User: The target is a transporter from Geobacter soli.

Target sequence: MKVSARNVLLGTVSGITRGAVNAEVSLALKGGPPIAAVVTNASIDSLGLAVGKEAYAIVKASSIIIGTDLHGATVSARNIMCGTIVKVIEGPVSTEVDVEIGAGNTLSAVITHESAVRLGLREGGHACALFKASSVILGVN

Starting minibinder: GESRFERKFRAFARRRGIDADAALREFKRLKREDKSKFFQIFNYLQQGYEEEAAALVREALRAS

This is the structural model for those sequences.
Amino acid sequence: MKVSARNVLLGTVSGITRGAVNAEVSLALKGGPPIAAVVTNASIDSLGLAVGKEAYAIVKASSIIIGTDLHGATVSARNIMCGTIVKVIEGPVSTEVDVEIGAGNTLSAVITHESAVRLGLREGGHACALFKASSVILGVN
Amino acid sequence: GESRFERKFRAFARRRGIDADAALREFKRLKREDKSKFFQIFNYLQQGYEEEAAALVREALRAS
């Protein structure tokens, strides 16, 4: 799969919970908890999603919020993945932050330079990546 | 003292039949020496996947 989004994570559908018009899909990643995605019921059908189906979670780097010290915090974002900051690249207006969340999986976020400085983000530090289930695009081959 | 997270981790280990002191000691060692596995366990626990977290803790205890 070739897409411009920086985050493409391969997983296996481990659960589907249908609502009236939308469904929540759990996508099990190797070596970590599943990613939650909210897609239309029509997407379930058109993509042929079922438990056991291989699928990709696609997330734009700009849709990921980086936080520190999130112990005990309660947020509405369904996806919270914590790890080690392995890369911080400062650009003119934004900063790319890569967080290795285990088992070789890395999430890349693009945040404002001001936010990166305020949070004290540096290689070797710890951070959590947060993103909404509705911000996850599911793809299949 | 022991932090709230450490108390929660011990309770998890006990629920899964793992020696709580050994498990917490190993988890702290992973934070220093194998952050990838540390965060694998942490992320499973944060999301309530205790069976998966316990499997990784037992694996780490066997290897140490």

All structures and binding changes here are computed predictions, unconfirmed by measurement.

Y44, on the binder's third helix, lies against target G31, G32 and P33 and hydrogen-bonds to the G32 backbone. Would Y44→A tighten or loosen the predicted grip?

Advisor: Loosen it greatly, in the prediction. The design no longer settles reliably on the target. Glycines leave the backbone exposed for a flat ring to cover, and alanine is probably too small for that job. The starting sequence remains the working design.

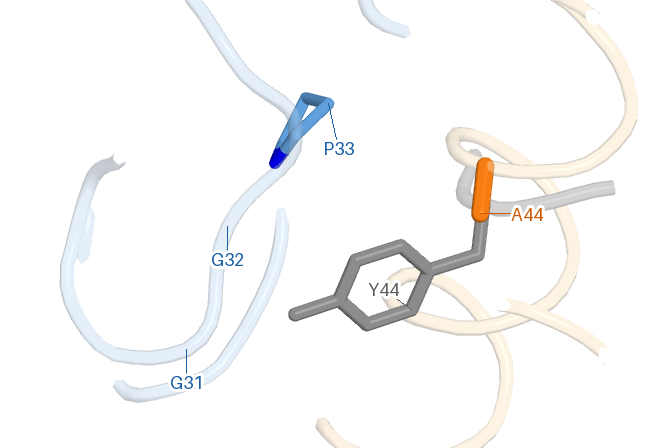
Binder Y44→A beside target G31, G32 and P33, with the old side chain gray, the new one orange and target residues blue. Throughout, dashed lines are the polar contacts of just the one model drawn; the description keeps to bonds found in a majority of the models.

User: Binder K31, on helix 2, grazes target H126, while Q46, on helix 3, has no consistent partner. Should I expect K31→L/Q46→I to leave binding intact, or change it?

Advisor: Expect a change for the better. L31 now rests against target H126, and I46 against target I80. Two flexible polar side chains give way to hydrophobic ones that plausibly bury more surface, though this design cannot divide the credit. Both mutations enter the working design.

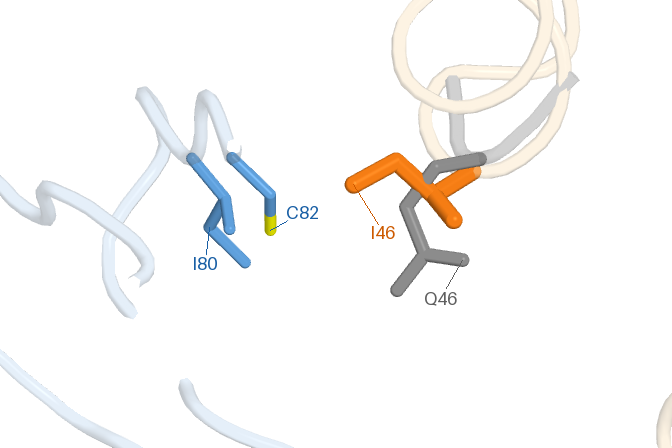
Binder Q46→I with target I80 and C82.

User: Binder L31 meets target H126, F39 on helix 3 covers target C82, G83 and H126, and Y44 covers target G31 to P33. Does L31→V/F39→M/Y44→K retain less predicted affinity than the working design?

Advisor: Yes, it is predicted to retain far less, and no dependable bound arrangement emerges. Removing two aromatic rings likely strips away much of the packing, although any of the three mutations could contribute.

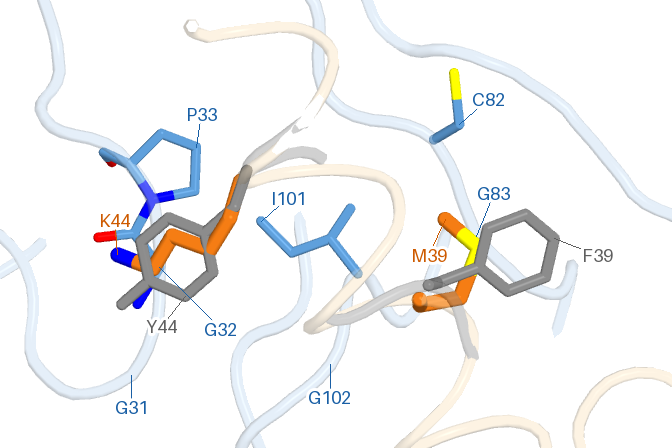
Binder F39→M/Y44→K, overlaid on the earlier design's pose, near target G31 to P33, C82 and G83.

User: Binder Q47, on helix 3, touches target P33 and hydrogen-bonds to the backbone of target I80. Binder F39 sits on target C82, G83 and H126. Should F39→L/Q47→Y count as a predicted gain of binding?

Advisor: No, it loses a great deal of computed binding. Its placement is too uncertain to assign new contacts. Losing the ring at 39 or crowding a ring in at 47 could each be responsible.

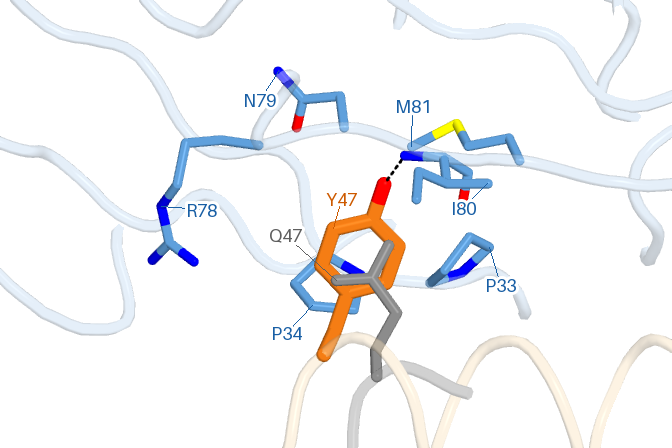
Binder Q47→Y with target P33, P34 and R78 to M81.

User: Binder S36, on helix 3, hydrogen-bonds to the backbone of target A103. Binder Y44 covers target G31 to P33, and loop residue Y49 leans on target P33 and P34. Is predicted binding gained or reduced with S36→D/Y44→L/Y49→I?

Advisor: Sharply reduced, with no convincing complex predicted. Aspartate might be repelled by nearby target E100, and branched side chains may match the glycine and proline surface less well than rings do. These possibilities cannot be separated here.

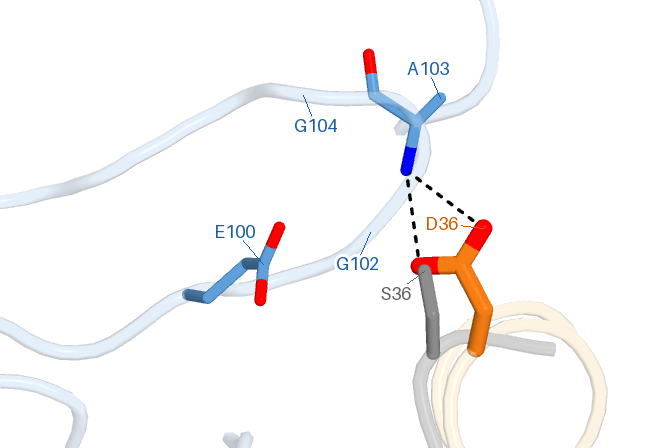
Binder S36→D with target E100, G102, A103 and G104.

User: Binder N43, on helix 3, nestles among target P33, M81 and C82 and hydrogen-bonds to the backbones of target C82 and I101. Binder I46 touches target I80. Imagine the working design with only N43→G/I46→Q changed. How would its modelled affinity compare?

Advisor: Modelled affinity is much lower, and the binder finds no clear seat. Glycine removes the hydrogen-bonding amide and may loosen the helix, while glutamine probably gives up the hydrophobic contact at 46.

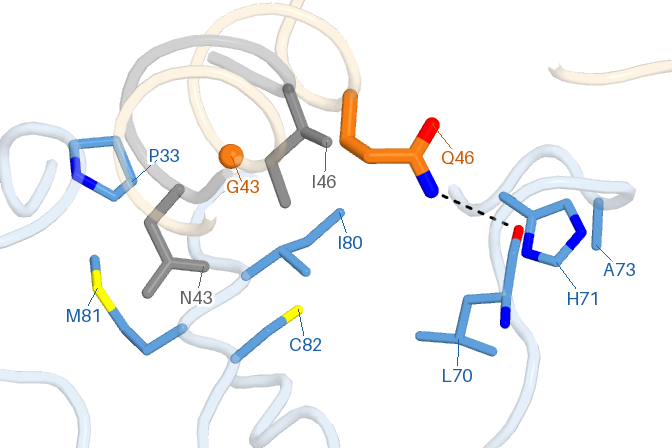
Binder N43→G/I46→Q near target P33, I80, M81 and C82.

User: Binder K35, early in helix 3, rests on target T84, and Q47 meets target P33 and the I80 backbone. Would K35→A/Q47→F tighten or loosen the predicted grip?

Advisor: Loosen it, by the prediction. A35 only brushes target T84, while F47 spreads over target P33, R78, N79 and I80. The ring reaches more residues but cannot make glutamine's hydrogen bond, and its rigid shape may fit imperfectly. The shorter side chain at 35 could also matter.

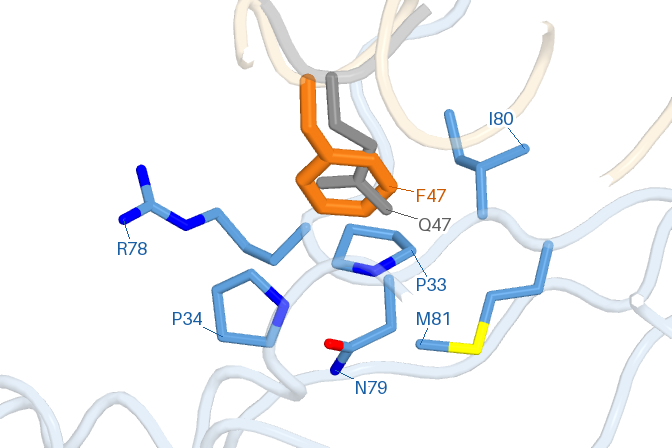
Binder Q47→F with target P33, P34 and R78 to M81.

User: Binder F39 contacts target C82, G83 and H126. Should I expect F39→L alone to leave binding intact?

Advisor: No, expect a large change for the worse, with no trustworthy docking position. Leucine is hydrophobic too, so the patch seems to need phenylalanine's broad, flat face. This mutation could also account for the loss with F39→L/Q47→Y, leaving the tyrosine's effect unknown.

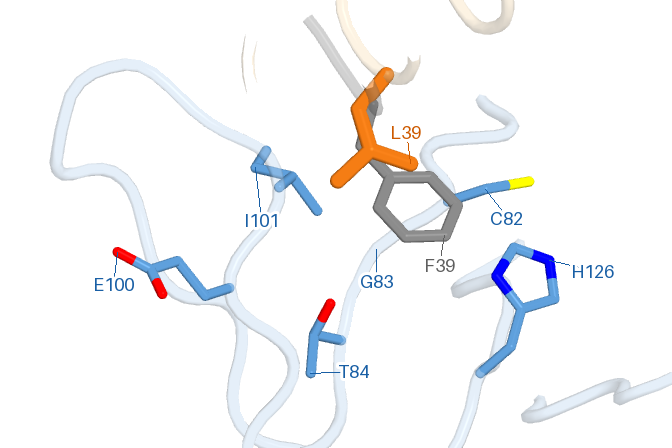
Binder F39→L near target C82, G83, T84 and H126.

User: Binder K35 touches target T84, and N43 bridges the backbones of target C82 and I101. Does K35→S/N43→T retain less predicted affinity than the working design?

Advisor: Yes, far less is predicted, and the bound geometry becomes uncertain. Threonine is polar, but it is shorter than asparagine and lacks the amide that can donate and accept hydrogen bonds through separate atoms. That is a plausible cause, though S35 may share the blame.

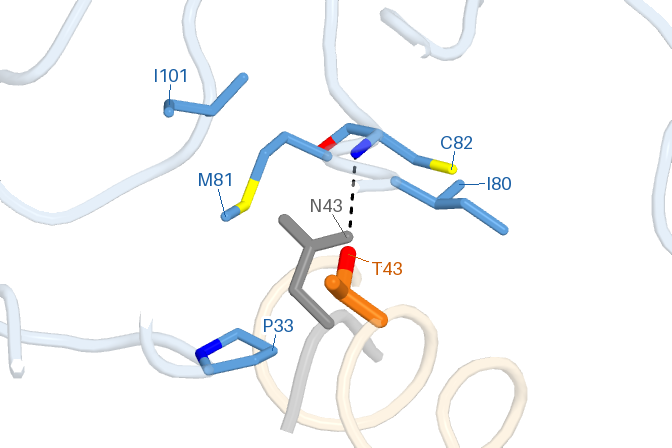
Binder N43→T near target P33, M81, C82 and I101.

User: Binder L31 lies against target H126. Should L31→Q be considered a predicted gain of binding?

Advisor: No, it loses computed binding. Q31 leaves target H126 and only skims target H71. This single mutation suggests that leucine's nonpolar contact with the histidine ring is useful in its own right, so L31 stays.

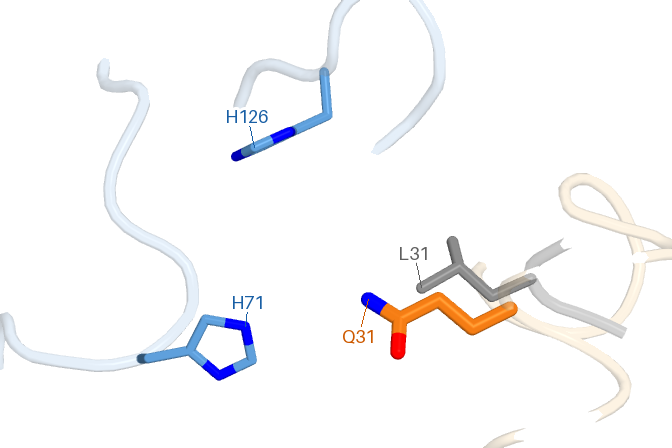
Binder L31→Q with target H71 and H126.

User: Binder I46 presses against target I80. Is predicted binding gained or reduced with I46→V?

Advisor: Predicted binding is reduced. V46 makes no lasting contact with the target. Valine keeps isoleucine's branching and hydrophobic character but has one carbon fewer, so reach appears to matter here.

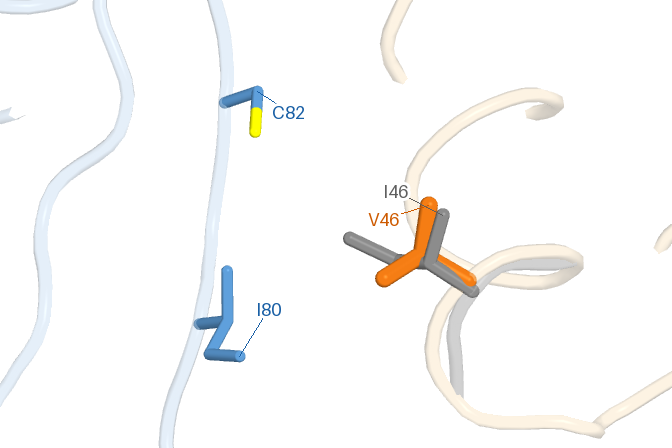
Binder I46→V with target I80 and C82.

User: Binder F39 covers target C82, G83 and H126, N43 bonds to the target backbone at C82 and I101, and Y49 meets target P33 and P34. How would modelled affinity compare after F39→Q/N43→F/Y49→W?

Advisor: It is modelled as far lower, without a well-defined complex. The mutations put an amide where a ring packs and a ring where an amide hydrogen-bonds, probably mismatching both sites. Tryptophan's own effect is hidden among them.

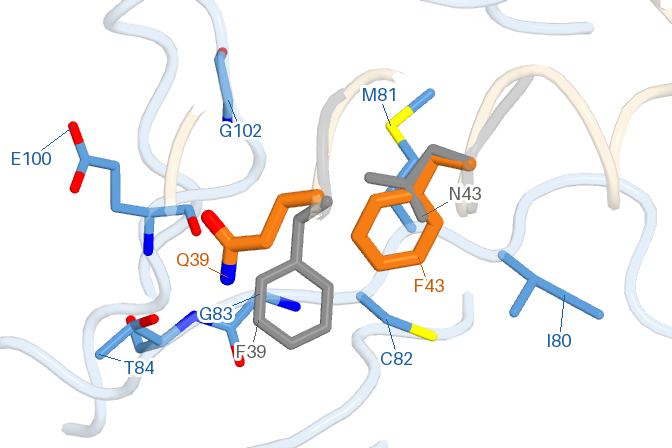
Binder F39→Q/N43→F, overlaid on the earlier design's pose, near target I80 to T84.

User: Binder R16, on helix 1, has no regular target contact. L31 touches target H126, and F42, on helix 3, touches target C82. Would R16→Q/L31→E/F42→L tighten or loosen the predicted grip?

Advisor: The predicted grip loosens. Q16 still has no partner, E31 and L42 keep their predecessors' contacts, and binder F39 adds target T84. However, two hydrogen bonds to the target backbone disappear, from binder S36 to target A103 and from binder N43 to target I101. The helix may shift a little, weakening contacts at unmutated positions, but which mutation drives that is unclear.

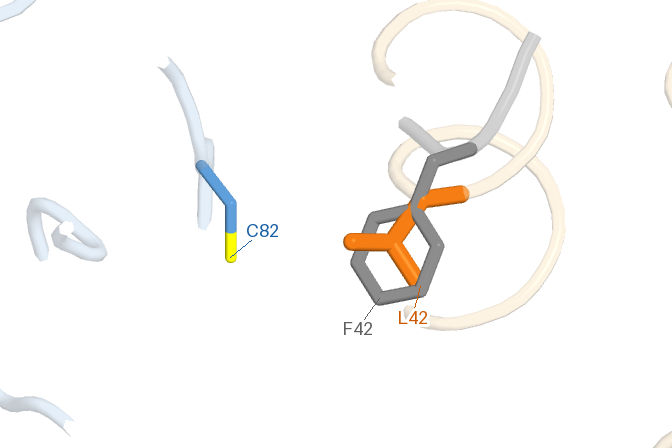
Binder F42→L with target C82.

User: With binder F39 lying on target C82, G83 and H126, should I expect F39→M alone to preserve binding or change it?

Advisor: Expect it to become much worse. The binder has no reliable placement. Flexible methionine, like branched leucine, apparently cannot stand in for the ring, which strengthens the inference that shape matters beyond hydrophobicity.

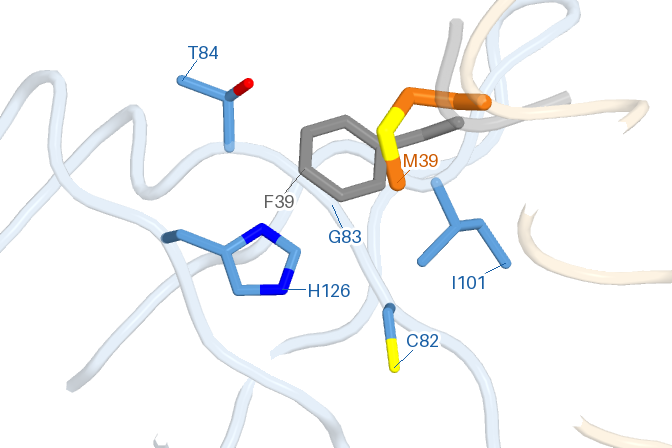
Binder F39→M near target C82, G83 and H126.

User: Binder K35 rests on target T84, and F42 on target C82. Does K35→L/F42→N retain less predicted affinity than the working design?

Advisor: Yes, much less in the prediction, which yields no credible binding arrangement. A small polar asparagine may suit the hydrophobic contact with target C82 poorly, and it is less favorable in a helix. Leucine at 35 cannot be ruled out as a cause.

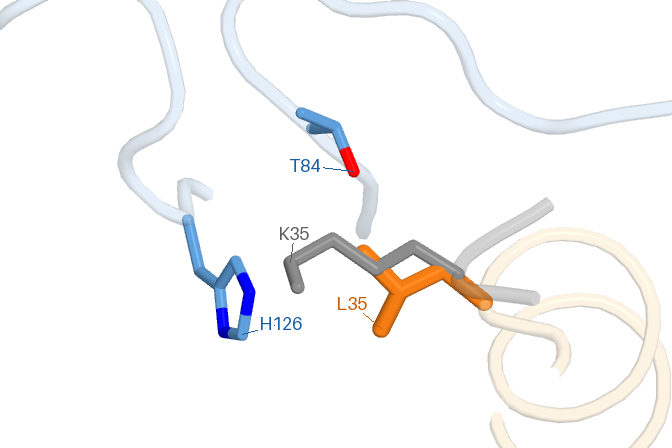
Binder K35→L with target T84 and H126.

User: Again starting from binder K35 against target T84, should K35→P be considered a predicted gain of binding?

Advisor: Yes, it gains computed binding and joins the working design. P35 hardly reaches target T84, so the contacts do not explain the gain. Proline disrupts the middle of a helix but often suits its first turn, and here it may steady the start of helix 3.

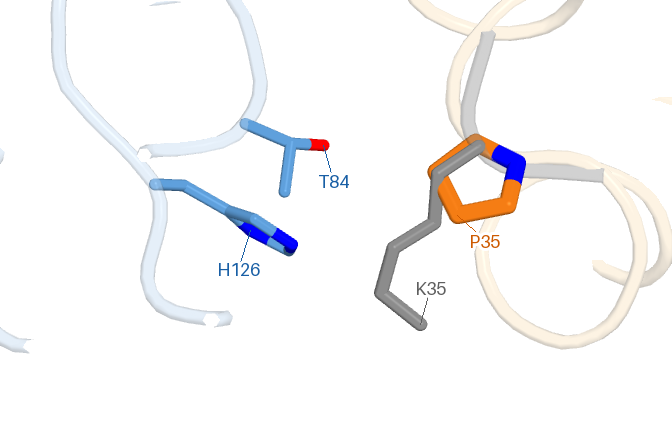
Binder K35→P with target T84 and H126.

User: Binder Y44 covers target G31 to P33 and hydrogen-bonds to the G32 backbone. Is predicted binding gained or reduced with Y44→F?

Advisor: Neither; it is predicted to stay about the same. F44 loses the hydrogen bond but covers the same residues. Set beside the large loss with alanine, this suggests that the ring does most of the work and the hydroxyl adds little. The working design keeps Y44.

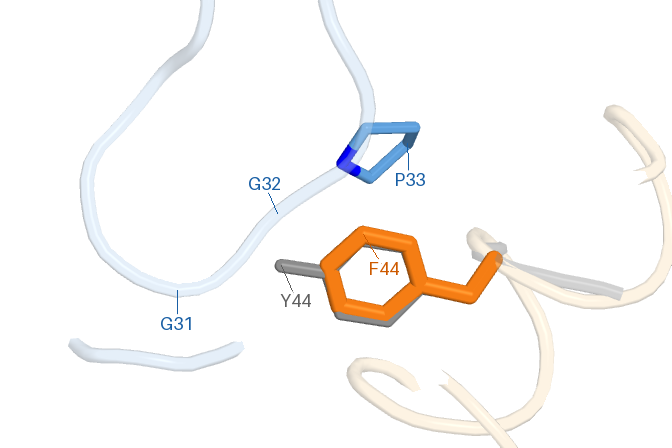
Binder Y44→F with target G31, G32 and P33.

User: Binder Q47 touches target P33 and bonds to the target's I80 backbone. Imagine a version differing only by Q47→M. How would its modelled affinity compare?

Advisor: Modelled affinity is roughly unchanged. M47 keeps the contact with target P33 without the hydrogen bond. Either that bond is worth little, or burying a less polar side chain makes up for it. The working design keeps Q47.

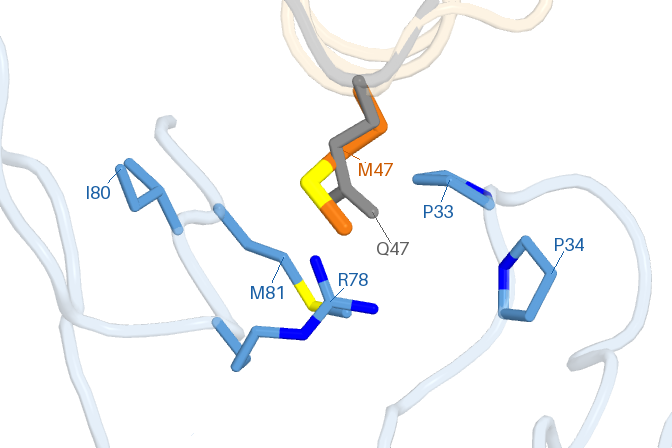
Binder Q47→M near target P33, P34, I80 and M81.

User: Binder F42 touches target C82, Q47 meets target P33 and the I80 backbone, and Y49 leans on target P33 and P34. Would F42→L/Q47→M/Y49→G tighten or loosen the predicted grip?

Advisor: Tighten it, according to the prediction, and all three mutations are carried forward. M47 now lies across target P33, P34, R78, N79, I80 and M81. L42 only grazes target C82, G49 has no persistent contact, and binder Q40 loses its packing against target G31. Since Q47→M alone is about neutral, its surroundings seem to matter. Removing the bulky Y49 may give methionine room to settle, though L42 could also contribute.

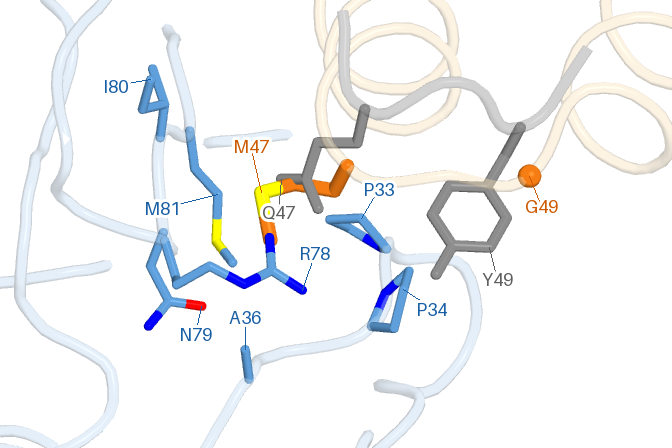
Binder Q47→M/Y49→G near target P33, P34 and R78 to M81.

User: Which design comes out best overall?

Advisor: The one carrying K31→L/K35→P/F42→L/Q46→I/Q47→M/Y49→G, which is predicted to bind far better than the start, with a confidently modelled interface.

Final sequence: GESRFERKFRAFARRRGIDADAALREFKRLLREDPSKFFQILNYLIMGGEEEAAALVREALRAS

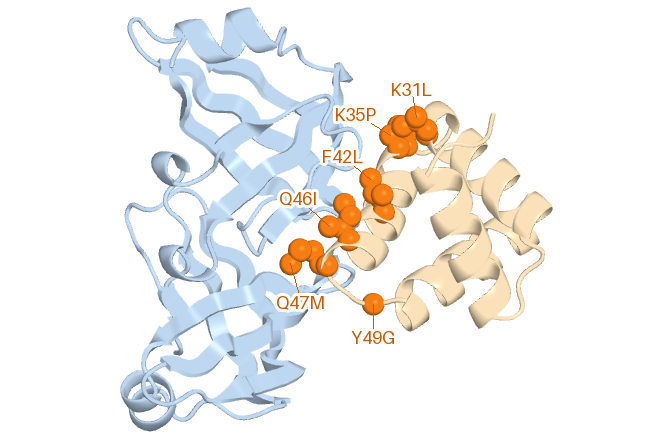
The whole final complex, with the target pale blue, the binder pale orange and side chains that differ from the start as orange spheres.

User: What does this target want from a binder?

Advisor: The predictions favor a helix laid against the target's strands, with a small amide between two aromatic rings. Binder F39 covers target C82, G83 and H126, and tyrosine or phenylalanine at 44 covers target G31 to P33. Binder N43 hydrogen-bonds to the target backbone at C82 and I101. Every design replacing it fares much worse, although each carries other mutations. Binder S36 adds hydrogen bonds to target E100 and the A103 backbone, and binder Q40 to the backbone of target G31.

Around that core, the predictions favor hydrophobic side chains with enough reach: leucine at 31 for target H126, isoleucine at 46 for target I80, and methionine at 47 for target P33, P34 and R78 to M81, when accompanied by binder L42 and G49. Proline suits position 35 despite making little contact.

They argue against leucine or methionine at 39, alanine at 44, valine at 46 and glutamine at 31. With less certainty, because the mutations come in combination, they also discourage aspartate at 36, asparagine at 42, an aromatic ring at 47 and giving up the asparagine at 43.